Researcher: The target is a YciI family protein from Nevskia: MKHFLVESTYLVPLATLETVRGAHRVYLQAGIDQGMVLCAGPQASGVGGVILVRGDSQETIEAFFASDPYVREGFARYRYVEFKPVLHAPLLADWTGAA

The starting nanobody, numbered sequentially along its chain, is: QVQLVESGGGPVEAGGSLRLSCAASGRTSDIDFMAWFRQAPGKEREFLSVLAWKYGPASIADSVKGRFTMSRDPAKITVYLQMNGLKPEDTAVYYCAANSDRSFLHLRDPEQYDDWGQGTQVTVSS

Modeller: All structures and binding outcomes here are computed rather than measured.

Researcher: The binder's K54, in CDR2, forms a salt bridge with target E73. Does K54W help or hurt?

Modeller: It is predicted to hurt, and the variant has no reliable binding pose. Tryptophan is bulky and neutral, so losing the charge pair is a likely cause.

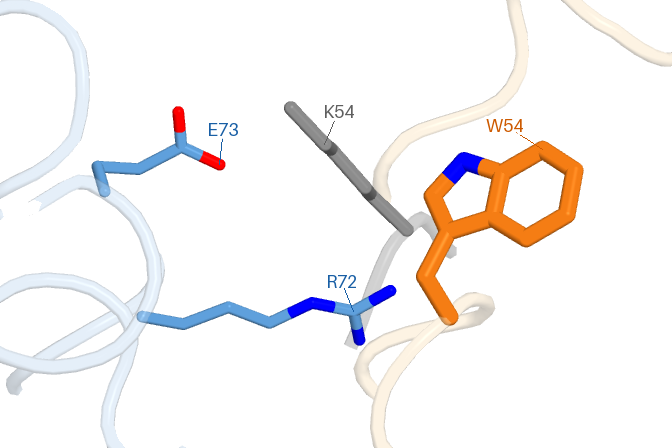
K54W is shown with target R72 and E73, with the old side chain gray, the new one orange and target residues blue. Here and below, any dashes link polar atoms that lie close in one sampled model; the text follows the consensus of the predictions, so the two can differ.

Researcher: Suppose K54I replaces that same partner of target E73. What happens to binding?

Modeller: Predicted binding decreases, again with an uncertain pose. A smaller hydrophobic residue also fails to replace lysine, which suggests that the charge matters. K54 stays.

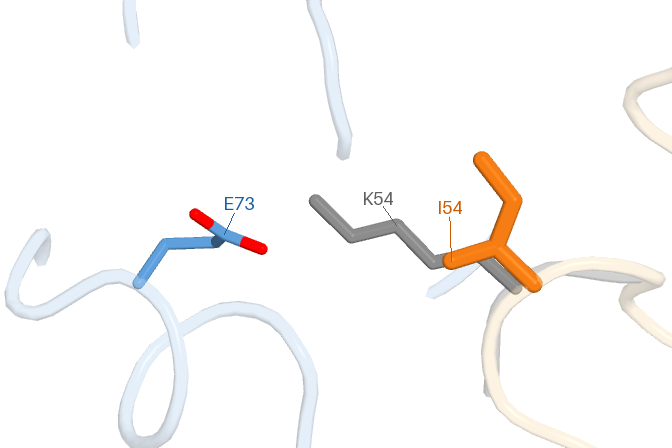
K54I is laid onto the earlier design's pose beside target E73.

Researcher: R108, in the binder's CDR3, only grazes target Q29. Will the target be bound less tightly after R108T?

Modeller: Yes, less tightly in the predictions. The variant cannot be placed with confidence, and so faint an original contact doesn't explain the loss.

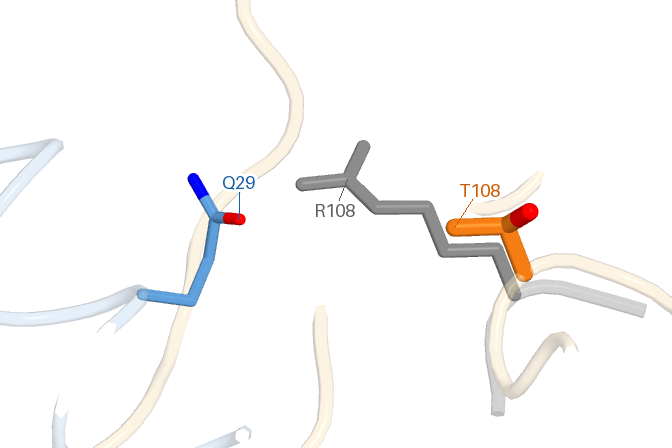
R108T is shown with target Q29.

Researcher: Y55, in CDR2, rests against target A23, P69 and R72 and hydrogen-bonds to E73. Does Y55I help or hurt?

Modeller: It hurts predicted binding and leaves no dependable pose. Isoleucine has neither the broad ring nor the hydroxyl, so it probably cannot reproduce those contacts.

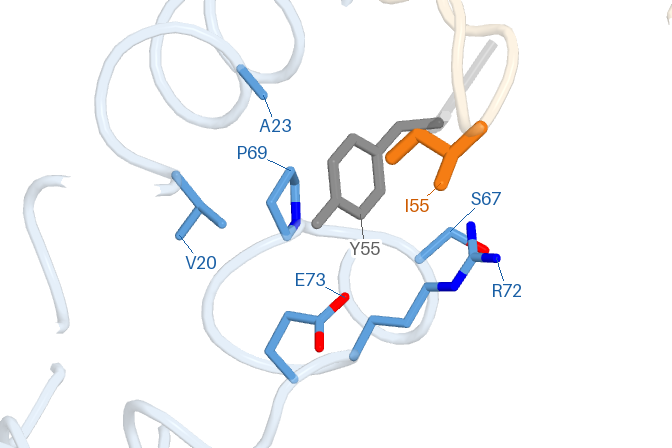
Y55I is laid onto the earlier design's pose near target A23, P69, R72 and E73.

Researcher: What happens to binding if Y55E puts a carboxylate in place of that ring and hydroxyl?

Modeller: It is expected to decrease, and the pose is again unresolved. Glutamate would give up the ring's packing and might repel target E73.

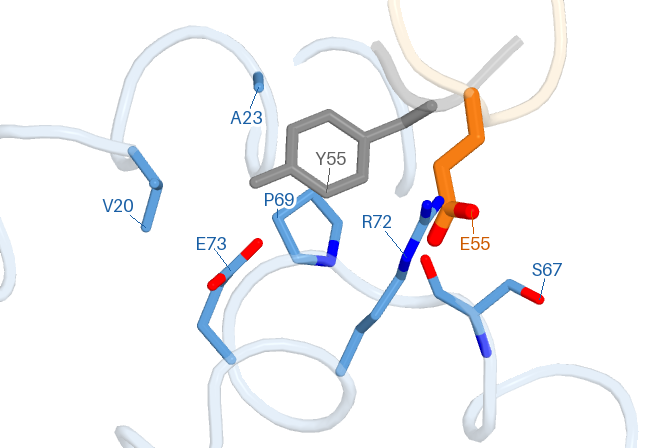
Y55E is laid onto the earlier design's pose near target A23, P69, R72 and E73.

Researcher: Y55F keeps the ring and removes only the hydroxyl that bonds to target E73. Is the target bound less tightly?

Modeller: Yes, by prediction, and no trustworthy pose emerges. The ring alone seems insufficient, which points to a role for the hydrogen bond. Y55 stays.

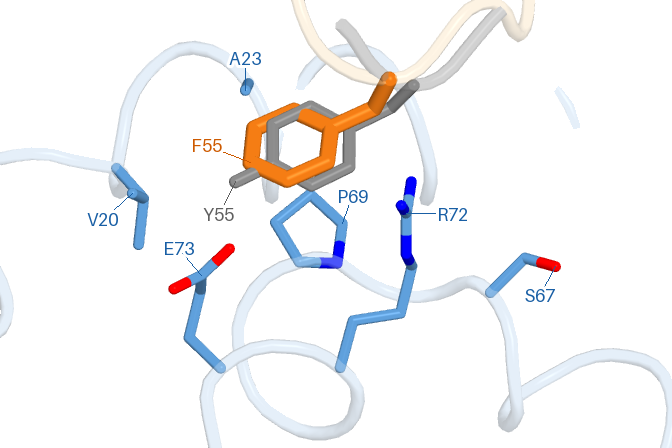
Y55F is shown with target A23, P69, R72 and E73.

Researcher: The binder's F33, in CDR1, covers target G22, A23 and V26. Its S59, in CDR2, touches target Q29 and hydrogen-bonds to target D33. Do F33M and S59Y together help or hurt?

Modeller: They are predicted to hurt, with no clear pose. Methionine may cover the helix less well, or tyrosine may crowd the serine's site, but the effects can't be separated. The starting sequence remains the best design so far.

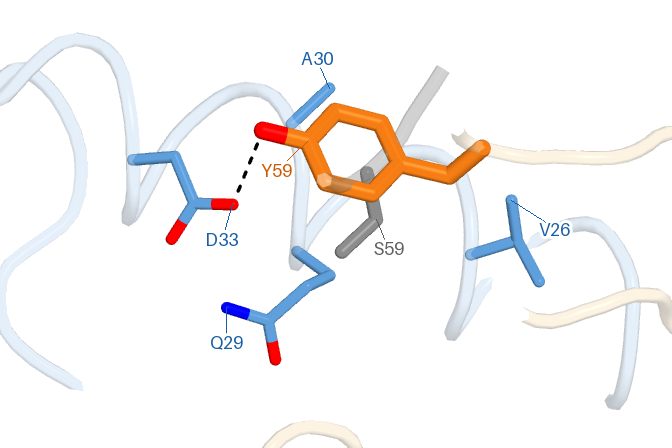
S59Y is shown with target V26, Q29, A30 and D33.

Researcher: In CDR3, F104 just brushes target G22, and L107 hardly reaches target G22 and V26. What happens with F104L and L107F?

Modeller: Predicted binding increases, and both swaps carry forward. L104 still only skims G22, but F107 lies against target V26 and Q29. Binder V50 now meets V26 too, while binder K65 trades its salt bridge with target D33 for a hydrogen bond to that residue's backbone. The larger ring at 107 plausibly fills a gap, though neither swap is tested alone.

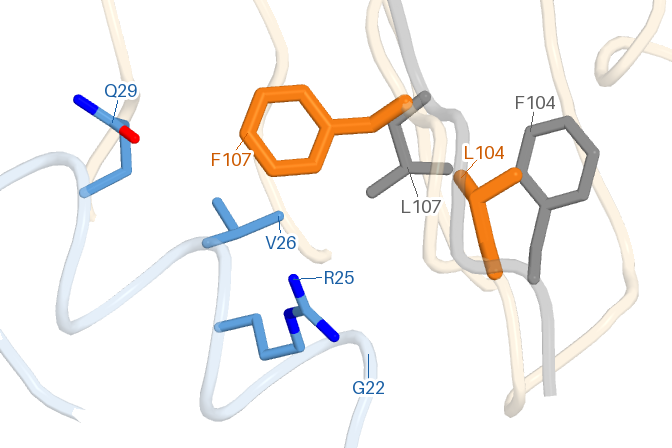
L107F and F104L are shown with target G22, R25, V26 and Q29.

Researcher: S103, also in CDR3, makes only glancing contact with target E18. Will the target be bound less tightly after S103D?

Modeller: No, far more tightly in the predictions, making this the best design so far. D103 forms salt bridges with target R21 and R25 and packs against E18 and R21. The backbones of binder D103 and L104 also hydrogen-bond to R25. Pairing with two arginines apparently outweighs the nearby negative charge of E18.

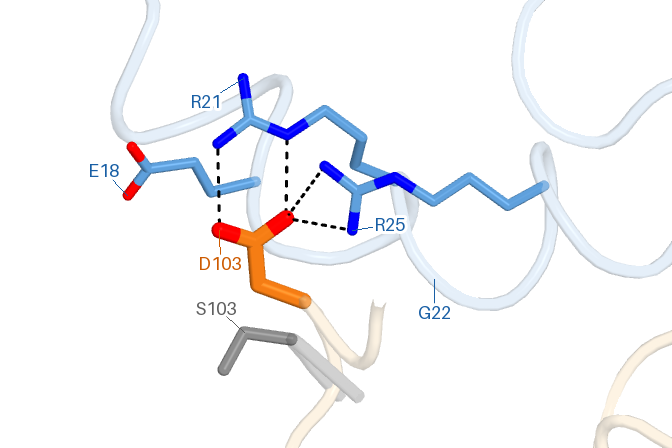
S103D is shown with target E18, R21, G22 and R25.

Researcher: Binder F107 lies against target V26 and Q29. Does F107I help or hurt?

Modeller: It hurts predicted binding greatly. I107 keeps V26 but loses Q29. Binder D103 also loses its packing against target E18 and R21 and its backbone bond to R25, so the ring may help seat the rest of the loop.

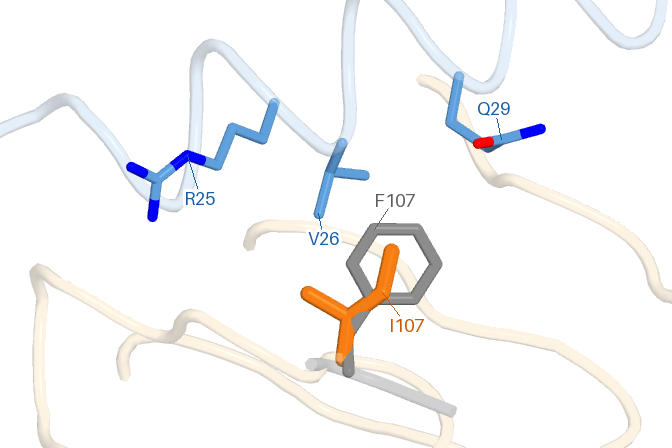
F107I is shown with target R25, V26 and Q29.

Researcher: Binder D103 pairs with target R21 and R25, while the binder's L104 backbone and L105 both contact R25. What happens with D103A, L104I and L105E together?

Modeller: Computed binding drops sharply. A103 has no lasting contact, and I104 and E105 only graze target G22 and R25, respectively. Binder R102 loses its backbone bond to G22 and Y55 loses packing against target V20 and E73, although binder K54 gains a backbone bond to target R72. Removing the two salt bridges is a likely cause, but three swaps at once leave that uncertain.

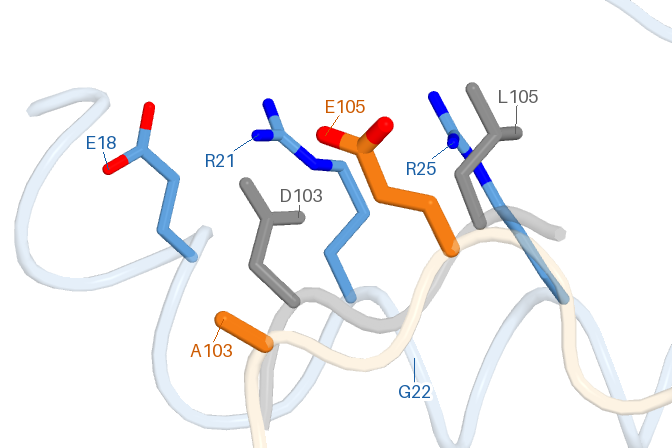
D103A and L105E are shown with target E18, R21, G22 and R25.

Researcher: V50, in CDR2, touches target V26. Is the target bound less tightly after V50L?

Modeller: Yes, as modelled. L50 still touches V26, while binder Y55 loses packing against target E73. The longer side chain adds no contact and may nudge CDR2 out of place, so V50 stays.

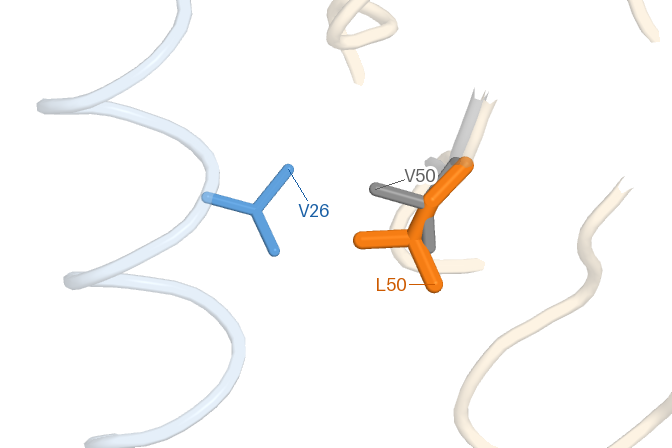
V50L is shown with target V26.

Researcher: The binder's D30, in CDR1, has no consistent contact with the target. Does D30S help or hurt?

Modeller: Neither: predicted binding is about the same. Serine makes no stable contact either, which probably explains it. Binder Y55 loses packing against target E73 here too, so that change alone is unlikely to explain the V50L result. D30S is not carried forward.

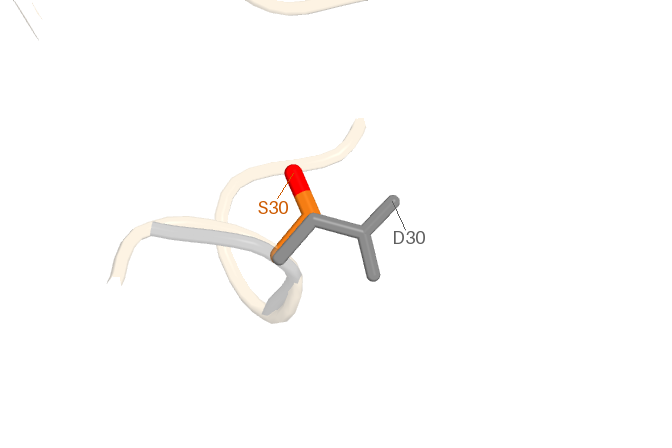
D30S is shown with no target residue close enough to draw.

Researcher: In CDR3, N99 has no lasting target contact, R102 touches target T19 and bonds backbone to backbone with G22, and L105 leans on target R25. What happens with N99S, R102K and L105E?

Modeller: Predicted binding increases, and all three join the best design so far. Each new residue keeps its predecessor's contact pattern, and binder Y55 loses contact with target V20, so the contacts don't explain the gain. Glutamate may suit the positive charge of R25, although no salt bridge appears. L105E is at least tolerated here, where D103 is present.

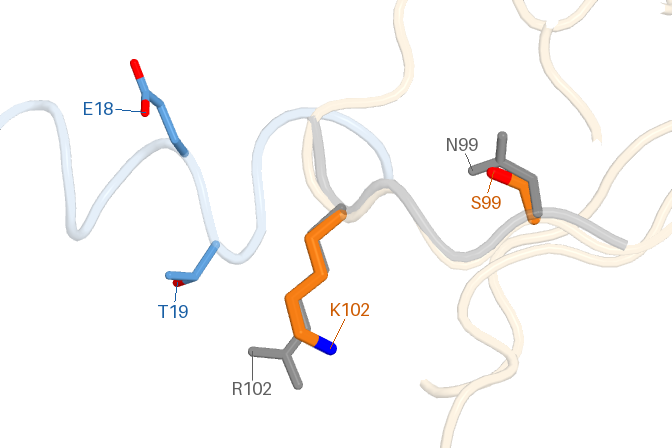
R102K and N99S are shown with target E18 and T19.

Researcher: Binder K102 contacts target T19 and G22, and F107 covers target V26 and Q29. Will the target be bound less tightly after K102R and F107L?

Modeller: Yes, far less tightly by prediction. R102 keeps the same contacts. L107 sits against target R25 and V26 but misses Q29, and binder R108 loses a hydrogen bond to Q29. The swaps aren't separated, but the resemblance to F107I makes the missing ring the likelier cause.

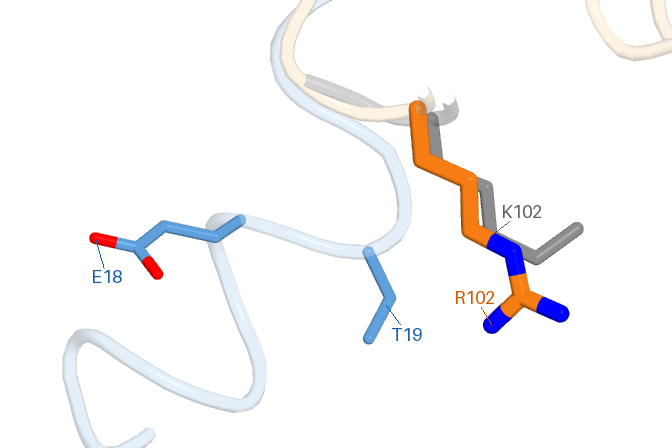
K102R is shown with target E18 and T19.

Researcher: P57, in CDR2, touches target Y27. Does P57F help or hurt?

Modeller: It helps predicted binding and is carried forward. F57 keeps Y27 and adds target A23, V26 and P69. The ring probably covers a hydrophobic patch that proline is too small to span.

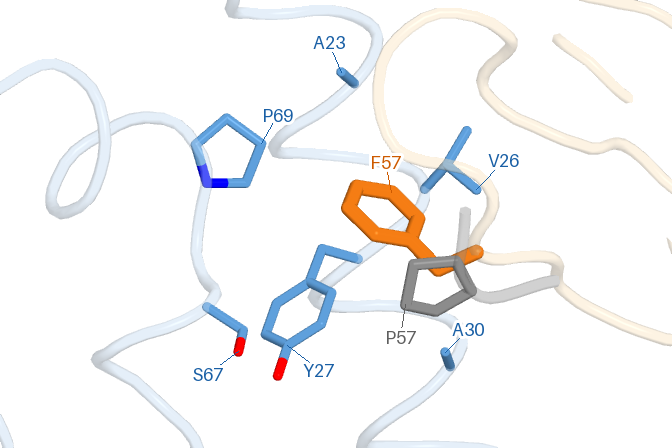
P57F is shown with target A23, V26, Y27 and P69.

Researcher: With binder F57 on that patch and F107 against target V26 and Q29, what happens after F57V and F107Y?

Modeller: Predicted binding decreases. V57 reaches only target Y27. Y107 touches and hydrogen-bonds to target Q29 but loses V26. The new bond seems not to repay the lost hydrophobic packing, though each swap's share is unknown.

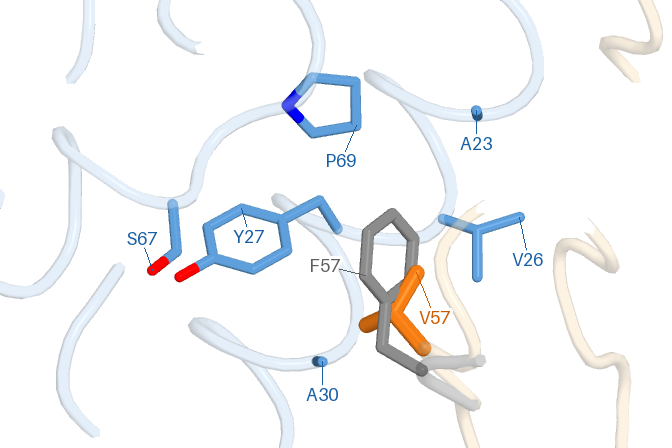
F57V is shown with target A23, V26, Y27 and P69.

Researcher: Which design is best overall?

Modeller: The one carrying P57F, N99S, R102K, S103D, F104L, L105E and L107F. It is predicted to bind far better than the start, with a confidently modelled interface. Its sequence is: QVQLVESGGGPVEAGGSLRLSCAASGRTSDIDFMAWFRQAPGKEREFLSVLAWKYGFASIADSVKGRFTMSRDPAKITVYLQMNGLKPEDTAVYYCAASSDKDLEHFRDPEQYDDWGQGTQVTVSS

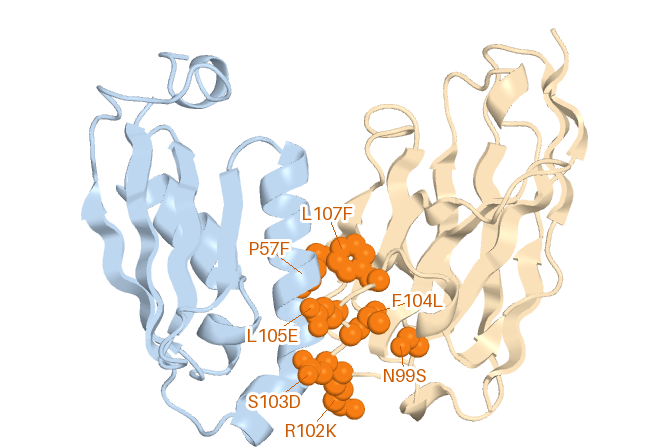
The whole final complex is shown with the target pale blue, the binder pale orange and side chains that differ from the start as orange spheres.

Researcher: What does this target want from a binder?

Modeller: The predictions favor hydrophobic cover over the helical surface around target A23, V26 and Y27, supplied by binder F33, V50, A52, F57 and F107. They strongly favor aspartate at binder 103, facing target R21 and R25, with backbone bonds from binder 102 to 104 holding CDR3 against target G22 and R25. At target E73, they favor the positive charge of binder K54 and the hydroxyl-bearing ring of Y55. Binder S59, I60 and K65 hydrogen-bond with target D33, and binder R108 with target Q29.

On the binder, the predictions argue against hydrophobic replacements for K54, even a conservative change from Y55 to phenylalanine, aliphatic side chains at 107, leucine at 50 and threonine at 108. Removing the charge at 103 or shrinking F57 also looks unfavorable. The evidence on binder positions 33, 59, 99, 102, 104 and 105 comes only from combined swaps, so their individual preferences remain open.